# Nanobody substitutions against a DUF4440 domain-containing protein

The target is a DUF4440 domain-containing protein from Kineosporiaceae, possibly just one domain of it.

Target sequence: MTPCRHVLDPAAPDVGPADLDDVVARELALLDPAVRRSRARLEQLLDERFTEVGASGRTYDRGAVVALLLDEGATAAVPVADVEAAAVAPGAVLVTYLSDPAHRPARRSSLWRRGPDGWRLRHHQGTSVPGPDV

Starting nanobody, numbered sequentially along the chain: QVQLVESGGGSVQAGGSLRLSCAASGYTGRILLIAWFRQAPGKGDERVAVIYPILGWTNYADSVKGRFTISQDNAKNTVYLQMNSLKPEDTALYYCASSSLNRNGELVVNWGQGTQVTVSS

Computed backbone of the complex, before any changes:
């Protein structure tokens, strides 16, 4: 009954609990190596105007991220913790979480927008958290 | 408490078929994905199939694509792996795993104990 920390907002009445579940599933799918190796899946999840700021402060557009992920050849999913999804405006959900808490932890923020074919990631930013080792 | 119980394993000759089941219980939140893994003797774990119930997506490892099908029975919270055209190389311990969110927003991964599949020449 209480799947994740869903934060509903009266100013975003069009976003319900099922939308928050959908967005979280999409965020986690982007961490799946099989999805990260699929141009079709990536293009289904990323908004046309998608941008990202990496933990180094470097910026990427949609094409750059897709190319990087396809070249990466990822084989293992990255663990996450502290996942929260909040309705923040009409057609807008903010997802926050901690990635890779044991090794290279980073705080992540993802802004999802409702599009004609479903929710798409508009912006992602990671911020490195100092860990015990590099 | 989440529990995953596999069944349907056994021995079969090459070219045969088996259907594995993964019965899931004890979830307090939404299941985000369920996957089948296998571990062959002397090899590392391989994820052979995954289903994302909310998204309606399935994905397969290249080694089983076209031969294995993952599906879900909505009425029973059971996920199946239909394995056709089995080869001796498919011999492995097959186990399922799930990801779900608990009430604190934490991603929880649960593992089954596994069921043995043996494919003879």
């Amino acid at each position: 009954m209480t799947p994740c920390r869903h934060v509903l907002d009266p100013a975003a009445p069009d976003v319900g609990p099922a939308d928050l579940d959908d967005v979280v599933a999409r965020e986690l799918a982007l961490l799946d190596p099989a999805v990260r190796r699929s141009r079709a899946r990536l293009e289904q999840l990323l908004d046309e105007r998608f941008t990202e700021v990496g933990a180094s402060g470097r910026t990427y557009d949609r094409g750059a991220v897709v190319a990087l992920l396809l070249d990466e050849g990822a084989t293992a999913a990255v663990p996450v913790a502290d996942v929260e999804a909040a309705a923040v405006a009409p057609g807008a959900v903010l997802v926050t979480y901690l990635s890779d808490p044991a090794h290279r932890p980073a705080r992540r923020s993802s802004l999802w927008r409702r599009g004609p074919d479903g929710w798409r990631l508009r912006h992602h930013q990671g911020t490195s958290v100092p860990g015990p080792d590099v | 408490q989440v529990q995953l119980v596999e069944s349907g394993g056994g021995s079969v000759q090459a070219g045969g078929s088996l259907r594995l089941s993964c019965a899931a219980s004890g979830y307090t939140g939404r299941i985000l994905l369920i996957a089948w893994f296998r571990q062959a003797p002397g090899k590392g774990d391989e994820r052979v199939a995954v289903i994302y119930p909310i998204l309606g997506w399935t994905n397969y490892a290249d080694s089983v694509k076209g031969r294995f099908t993952i599906s879900q029975d909505n009425a029973k919270n059971t996920v199946y792996l239909q394995m056709n055209s089995l080869k001796p190389e498919d011999t492995a311990l097959y186990y399922c795993a799930s990801s779900s969110l608990n009430r604190n927003g934490e991603l929880v991964v649960n593992w089954g104990q596994g069921t043995q599949v043996t494919v003879s020449s």

Every structure and effect described here is computed by prediction, with no binding measured.

## Leu101→Glu

Leu101, in the nanobody's CDR3, rests against the target's Pro3, Cys4 and Val83. Glutamate here is predicted to impair binding severely. The candidate finds no reliable placement on the target, probably because these nonpolar neighbours cannot compensate a carboxylate for losing its water. The starting design remains the baseline.

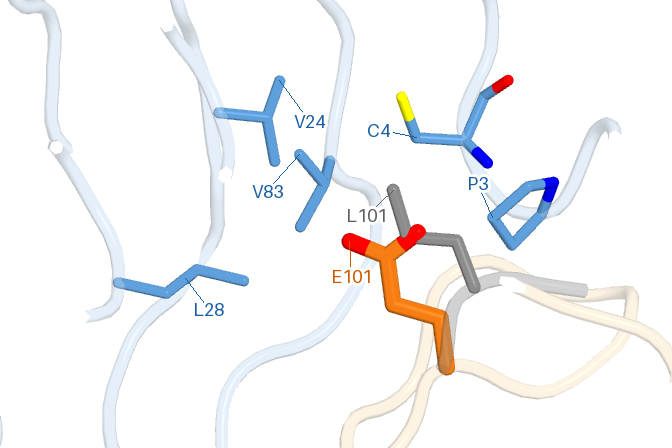
Leu101→Glu near target Pro3, Cys4 and Val83, with the old side chain gray, the new one orange and target residues blue. These views use one predicted model apiece and draw its polar contacts as dashes; the description keeps to bonds found in a majority of the models.

## Leu55→Glu

In CDR2, Leu55 lies against Ala25 and Arg26 of a target helix. Predicted binding is greatly reduced with glutamate, and no dependable binding mode emerges. Although arginine could offer a salt bridge, its long aliphatic stem may be serving here as a hydrophobic surface.

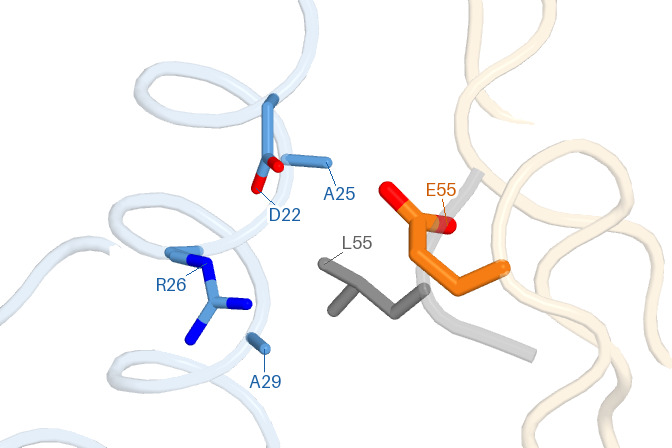
Leu55→Glu with target Asp22, Ala25, Arg26 and Ala29.

## Trp57→Met

Trp57 of CDR2 covers the target's Arg41, Gln44 and Leu45. The methionine candidate ranks lower. It reaches only Arg41, suggesting that a slender, flexible chain cannot replace the broad indole ring.

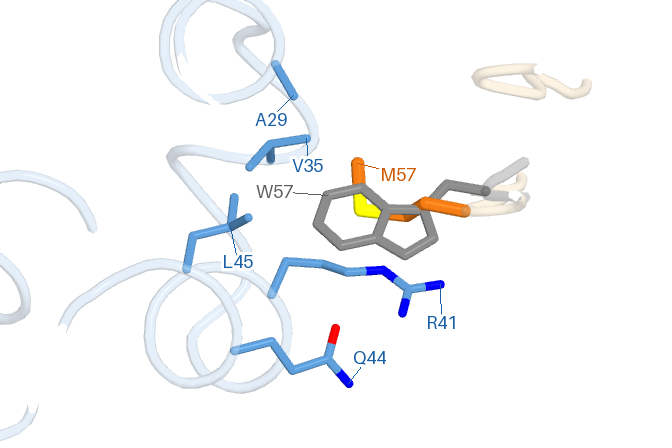
Trp57→Met with target Arg41, Gln44 and Leu45.

## Leu107→Phe

Leu107, in CDR3, contacts the target's Val80. Phenylalanine is predicted to improve binding, and this candidate becomes the baseline.

The ring spans target Leu28, Val80 and Val83, and the nanobody shifts. Its Leu32 gains target Asp21 and Val24, and its Leu33 meets target Leu28. Meanwhile, its Arg30 loses a salt bridge to target Asp21, and its Ile54 and Leu55 leave target Ala25. Fuller coverage of the hydrophobic patch apparently outweighs these losses.

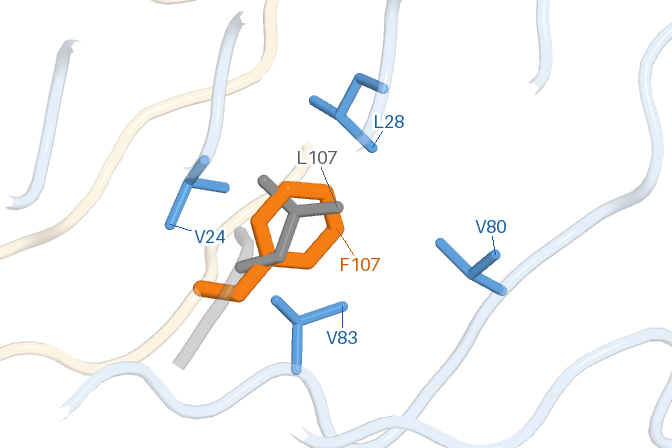
Leu107→Phe with target Val24, Leu28, Val80 and Val83.

## Gly105→Ala

In the new baseline, Gly105 of CDR3 has no consistent target partner. With alanine, the candidate comes out far behind in the prediction.

Ala105 forms a backbone hydrogen bond with target Pro3 and touches Cys4, Asp82 and Val83. However, the nanobody moves, and its Leu32 and Leu33 surrender their recently gained contacts, although the Arg30 salt bridge returns. Glycine may permit a loop shape that the baseline arrangement needs.

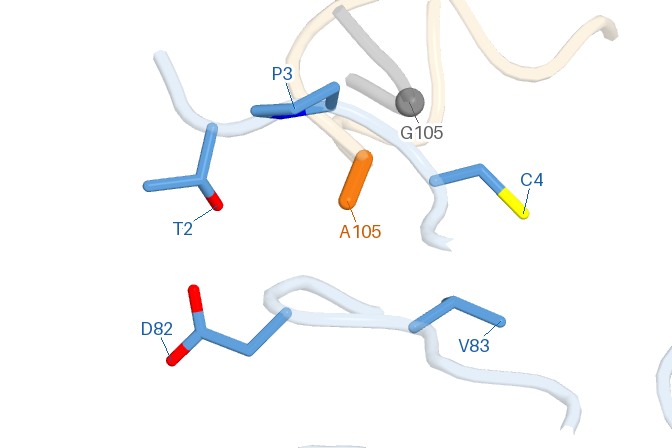
Gly105→Ala with target Pro3, Cys4, Asp82 and Val83.

## Ser99→Ala

Ser99 of CDR3 only grazes the target's Leu28. Removing its hydroxyl is predicted to be highly damaging.

Ala99 makes no lasting contact, and the nanobody slips. Its Leu32, Leu33 and Phe107 lose target Val24, Leu28 and Val83, respectively. The hydroxyl may help organise the loop, though the contacts do not establish this.

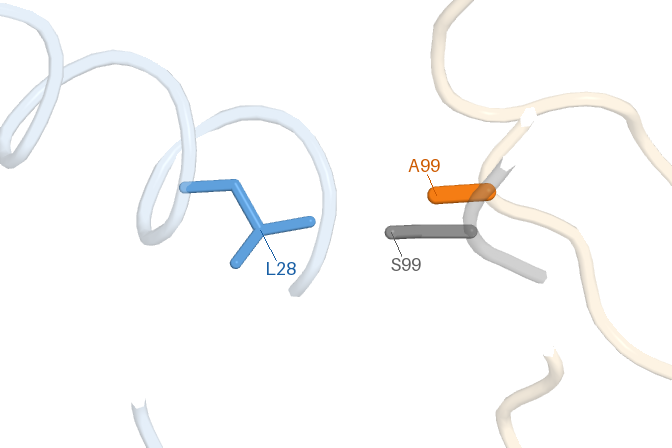
Ser99→Ala beside target Leu28.

## Leu32→Ile

Leu32, in CDR1, lies along the target's Asp21, Val24, Ala25 and Leu28. The isoleucine candidate ranks much lower.

Ile32 retains only Leu28 of these partners. The nanobody repositions, regaining the Arg30 salt bridge but losing hydrogen bonds from its Thr58 and Asn59. Since the two isomers are similarly hydrophobic, shape is the likely cause: isoleucine branches closer to the backbone.

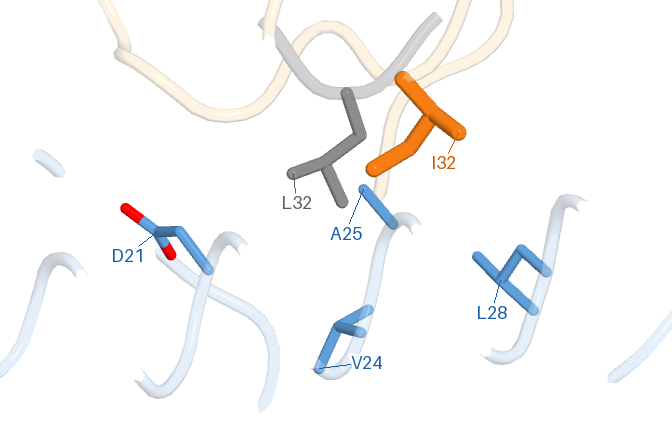
Leu32→Ile with target Asp21, Val24, Ala25 and Leu28.

## Asn59→Ile

Asn59 of CDR2 hydrogen-bonds to the target's Asp32 and Arg41 and touches Ala34. Isoleucine is predicted to impair binding.

Ile59 sits against Ala34 and Arg41, but its side chain cannot hydrogen-bond. CDR3 gains contacts with target Pro3 and Cys4, while the nanobody's Leu32 and Leu33 lose ground on the helix. The amide probably helps hold the interface in register.

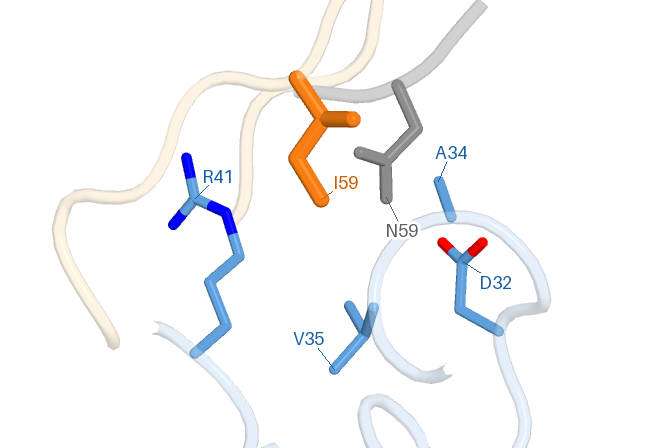
Asn59→Ile with target Asp32, Ala34 and Arg41.

## Leu55→Ser

The nanobody's Leu55 now leans on target Arg26 alone. Serine sharply reduces predicted binding, leaving no credible docked arrangement. Because serine is neutral, glutamate's charge is unlikely to be the whole explanation at this position. Both substitutions remove leucine's nonpolar surface.

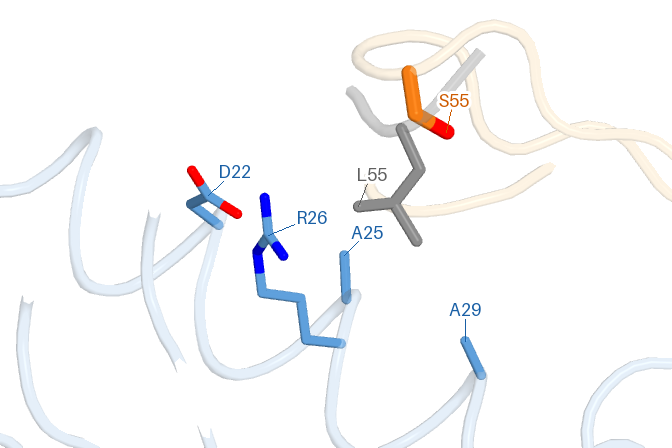
Leu55→Ser with target Asp22, Ala25, Arg26 and Ala29.

## Gly29→Asn

Gly29, in CDR1, just brushes the target's Asp21. Asparagine is predicted to be very damaging.

Asn29 finds no stable partner, and the nanobody shifts, again giving up Leu32's contacts with target Asp21 and Val24 and Leu33's with target Leu28. A change in loop conformation is a plausible cause.

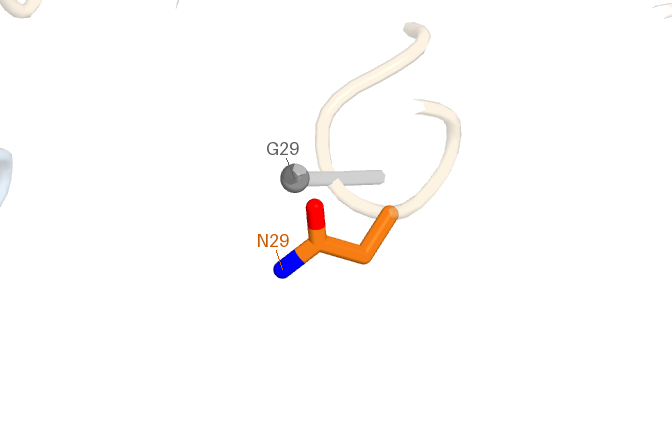
Close-up of Gly29→Asn, with no target residue near enough to draw.

## Ile54→Leu

Ile54 of CDR2 sits against the target's Asp21 and Asp22. Leucine puts the candidate far behind in the prediction.

Leu54 keeps Asp21 but loses Asp22. Isoleucine's branching may fit the helix or brace CDR2 better, although this small contact change hardly explains so large an effect.

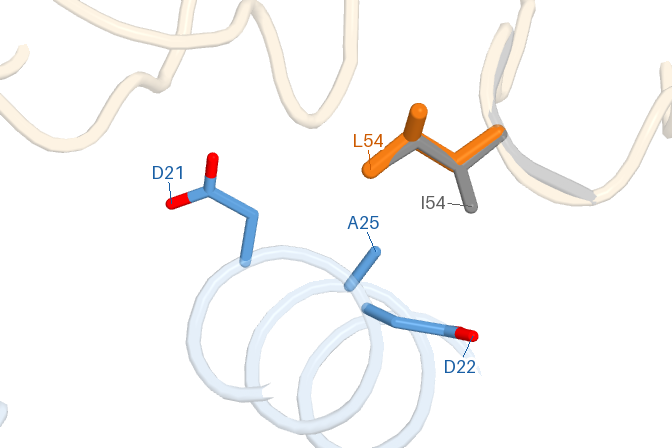
Ile54→Leu with target Asp21, Asp22 and Ala25.

## Tyr52→Arg

Tyr52, in CDR2, contacts the target's Ala29 and Asp32 and hydrogen-bonds to the latter. Arginine is predicted to impair binding heavily, and the complex cannot be modelled with confidence. It could in principle pair with Asp32, but probably lacks the rigid ring needed to cover Ala29 while positioning a hydrogen bond.

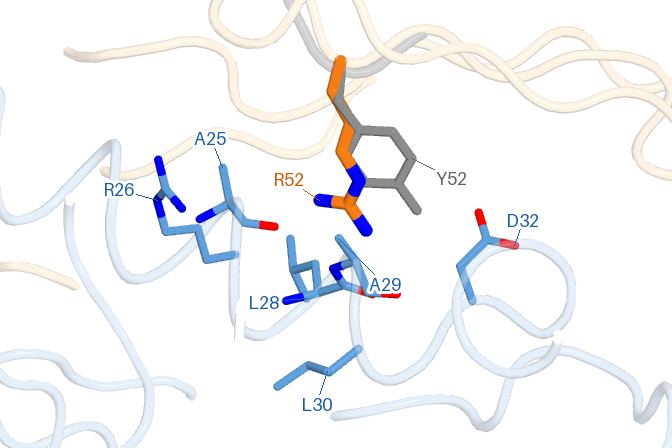
Tyr52→Arg with target Leu28, Ala29 and Asp32.

## Leu55→Trp

This candidate puts a large aromatic ring where the nanobody's Leu55 meets target Arg26. It ranks far lower, with no trustworthy placement. Hydrophobicity alone therefore seems insufficient. Together with glutamate and serine, this suggests a site that needs a nonpolar side chain of about leucine's size.

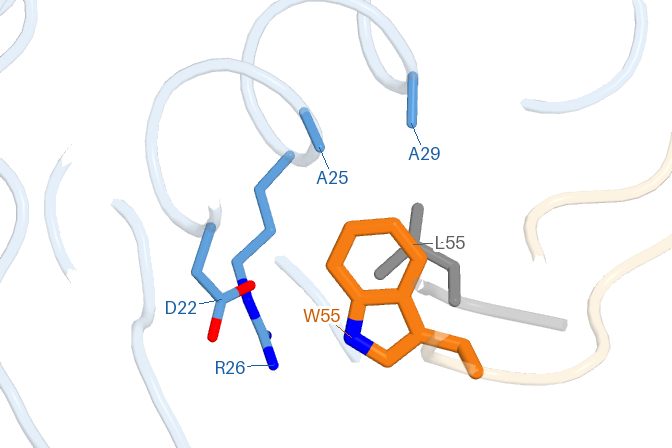
Leu55→Trp with target Asp22, Ala25, Arg26 and Ala29.

## Glu106→Arg

Glu106 of CDR3 has no persistent contact with the target. Reversing its charge is predicted to be strongly advantageous, and the candidate becomes the baseline, retaining Phe107.

Arg106 has no persistent contact either, and the only addition is between the nanobody's Arg30 and target Ala18. The contacts do not explain the gain. Longer-range attraction to acidic target residues such as Glu84 is possible, as is an effect on loop shape.

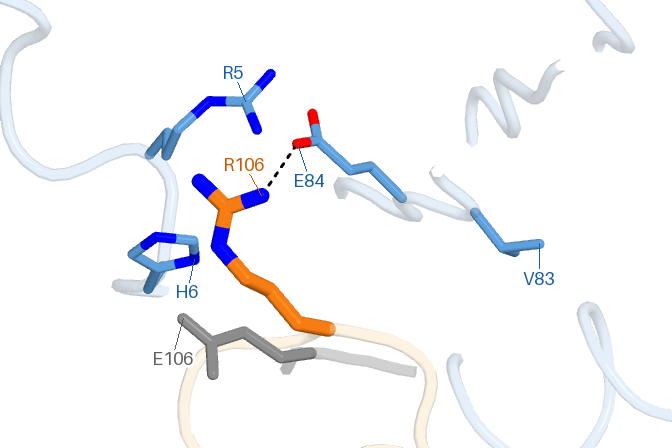
Glu106→Arg with target Arg5, His6, Val83 and Glu84.

## Trp57→His

The nanobody's Trp57 now spans target Ala29, Val35, Arg41, Gln44 and Leu45. With histidine, predicted binding is reduced.

The nanobody docks differently, placing His57 against target Thr2, Cys4 and Leu28, with a hydrogen bond to the backbone of Val80. Like methionine, histidine is probably too small to fill tryptophan's site.

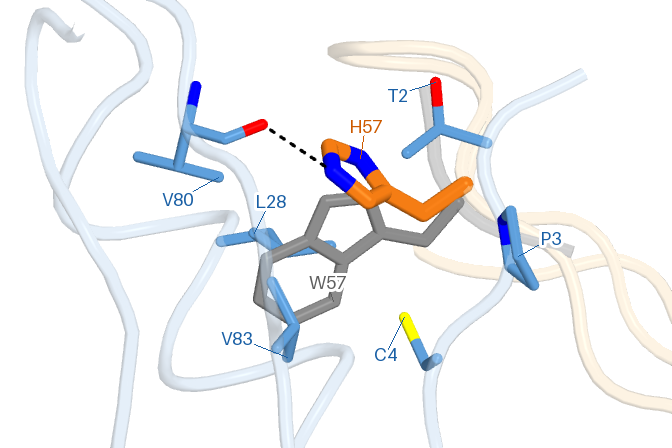
Trp57→His with target Thr2, Cys4, Leu28 and Val80.

## The final design and what the target wants

The best design carries Glu106→Arg/Leu107→Phe. It ranks far above the start and has a confidently predicted interface.

Final sequence: QVQLVESGGGSVQAGGSLRLSCAASGYTGRILLIAWFRQAPGKGDERVAVIYPILGWTNYADSVKGRFTISQDNAKNTVYLQMNSLKPEDTALYYCASSSLNRNGRFVVNWGQGTQVTVSS

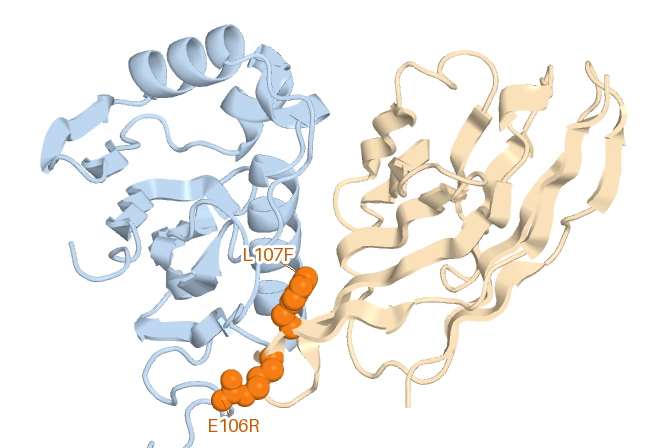
The final complex, with the target pale blue, the nanobody pale orange and the substituted side chains Arg106 and Phe107 as orange spheres.

The predictions favor close hydrophobic coverage of the target's Leu20, Val24, Leu28, Val80 and Val83. The nanobody supplies this through Leu32, Leu33, Leu101 and the aromatic Phe107. Along the neighbouring helix surface, shape appears to matter as much as hydrophobicity: nanobody position 54 prefers isoleucine, while 32 and 55 prefer leucine.

In CDR2, the predictions favor Trp57 for its broad reach from target Ala29 to Leu45, Tyr52 for combining a ring with a hydrogen bond to target Asp32, and Asn59 for bridging target Asp32 and Arg41. The nanobody's Arg47 salt bridge to target Asp32 and its Thr58 backbone bond to target Arg41 add support, though neither position was varied. Nor was its Lys65, which sits near the like-charged target Arg37.

Away from direct contact, the predictions favor arginine over glutamate at nanobody position 106, and keeping Gly29, Ser99 and Gly105. They argue against acidic replacements for Leu55 or Leu101, smaller side chains at position 57, and new local contacts that come at the cost of pulling Leu32 and Leu33 away from the target helix.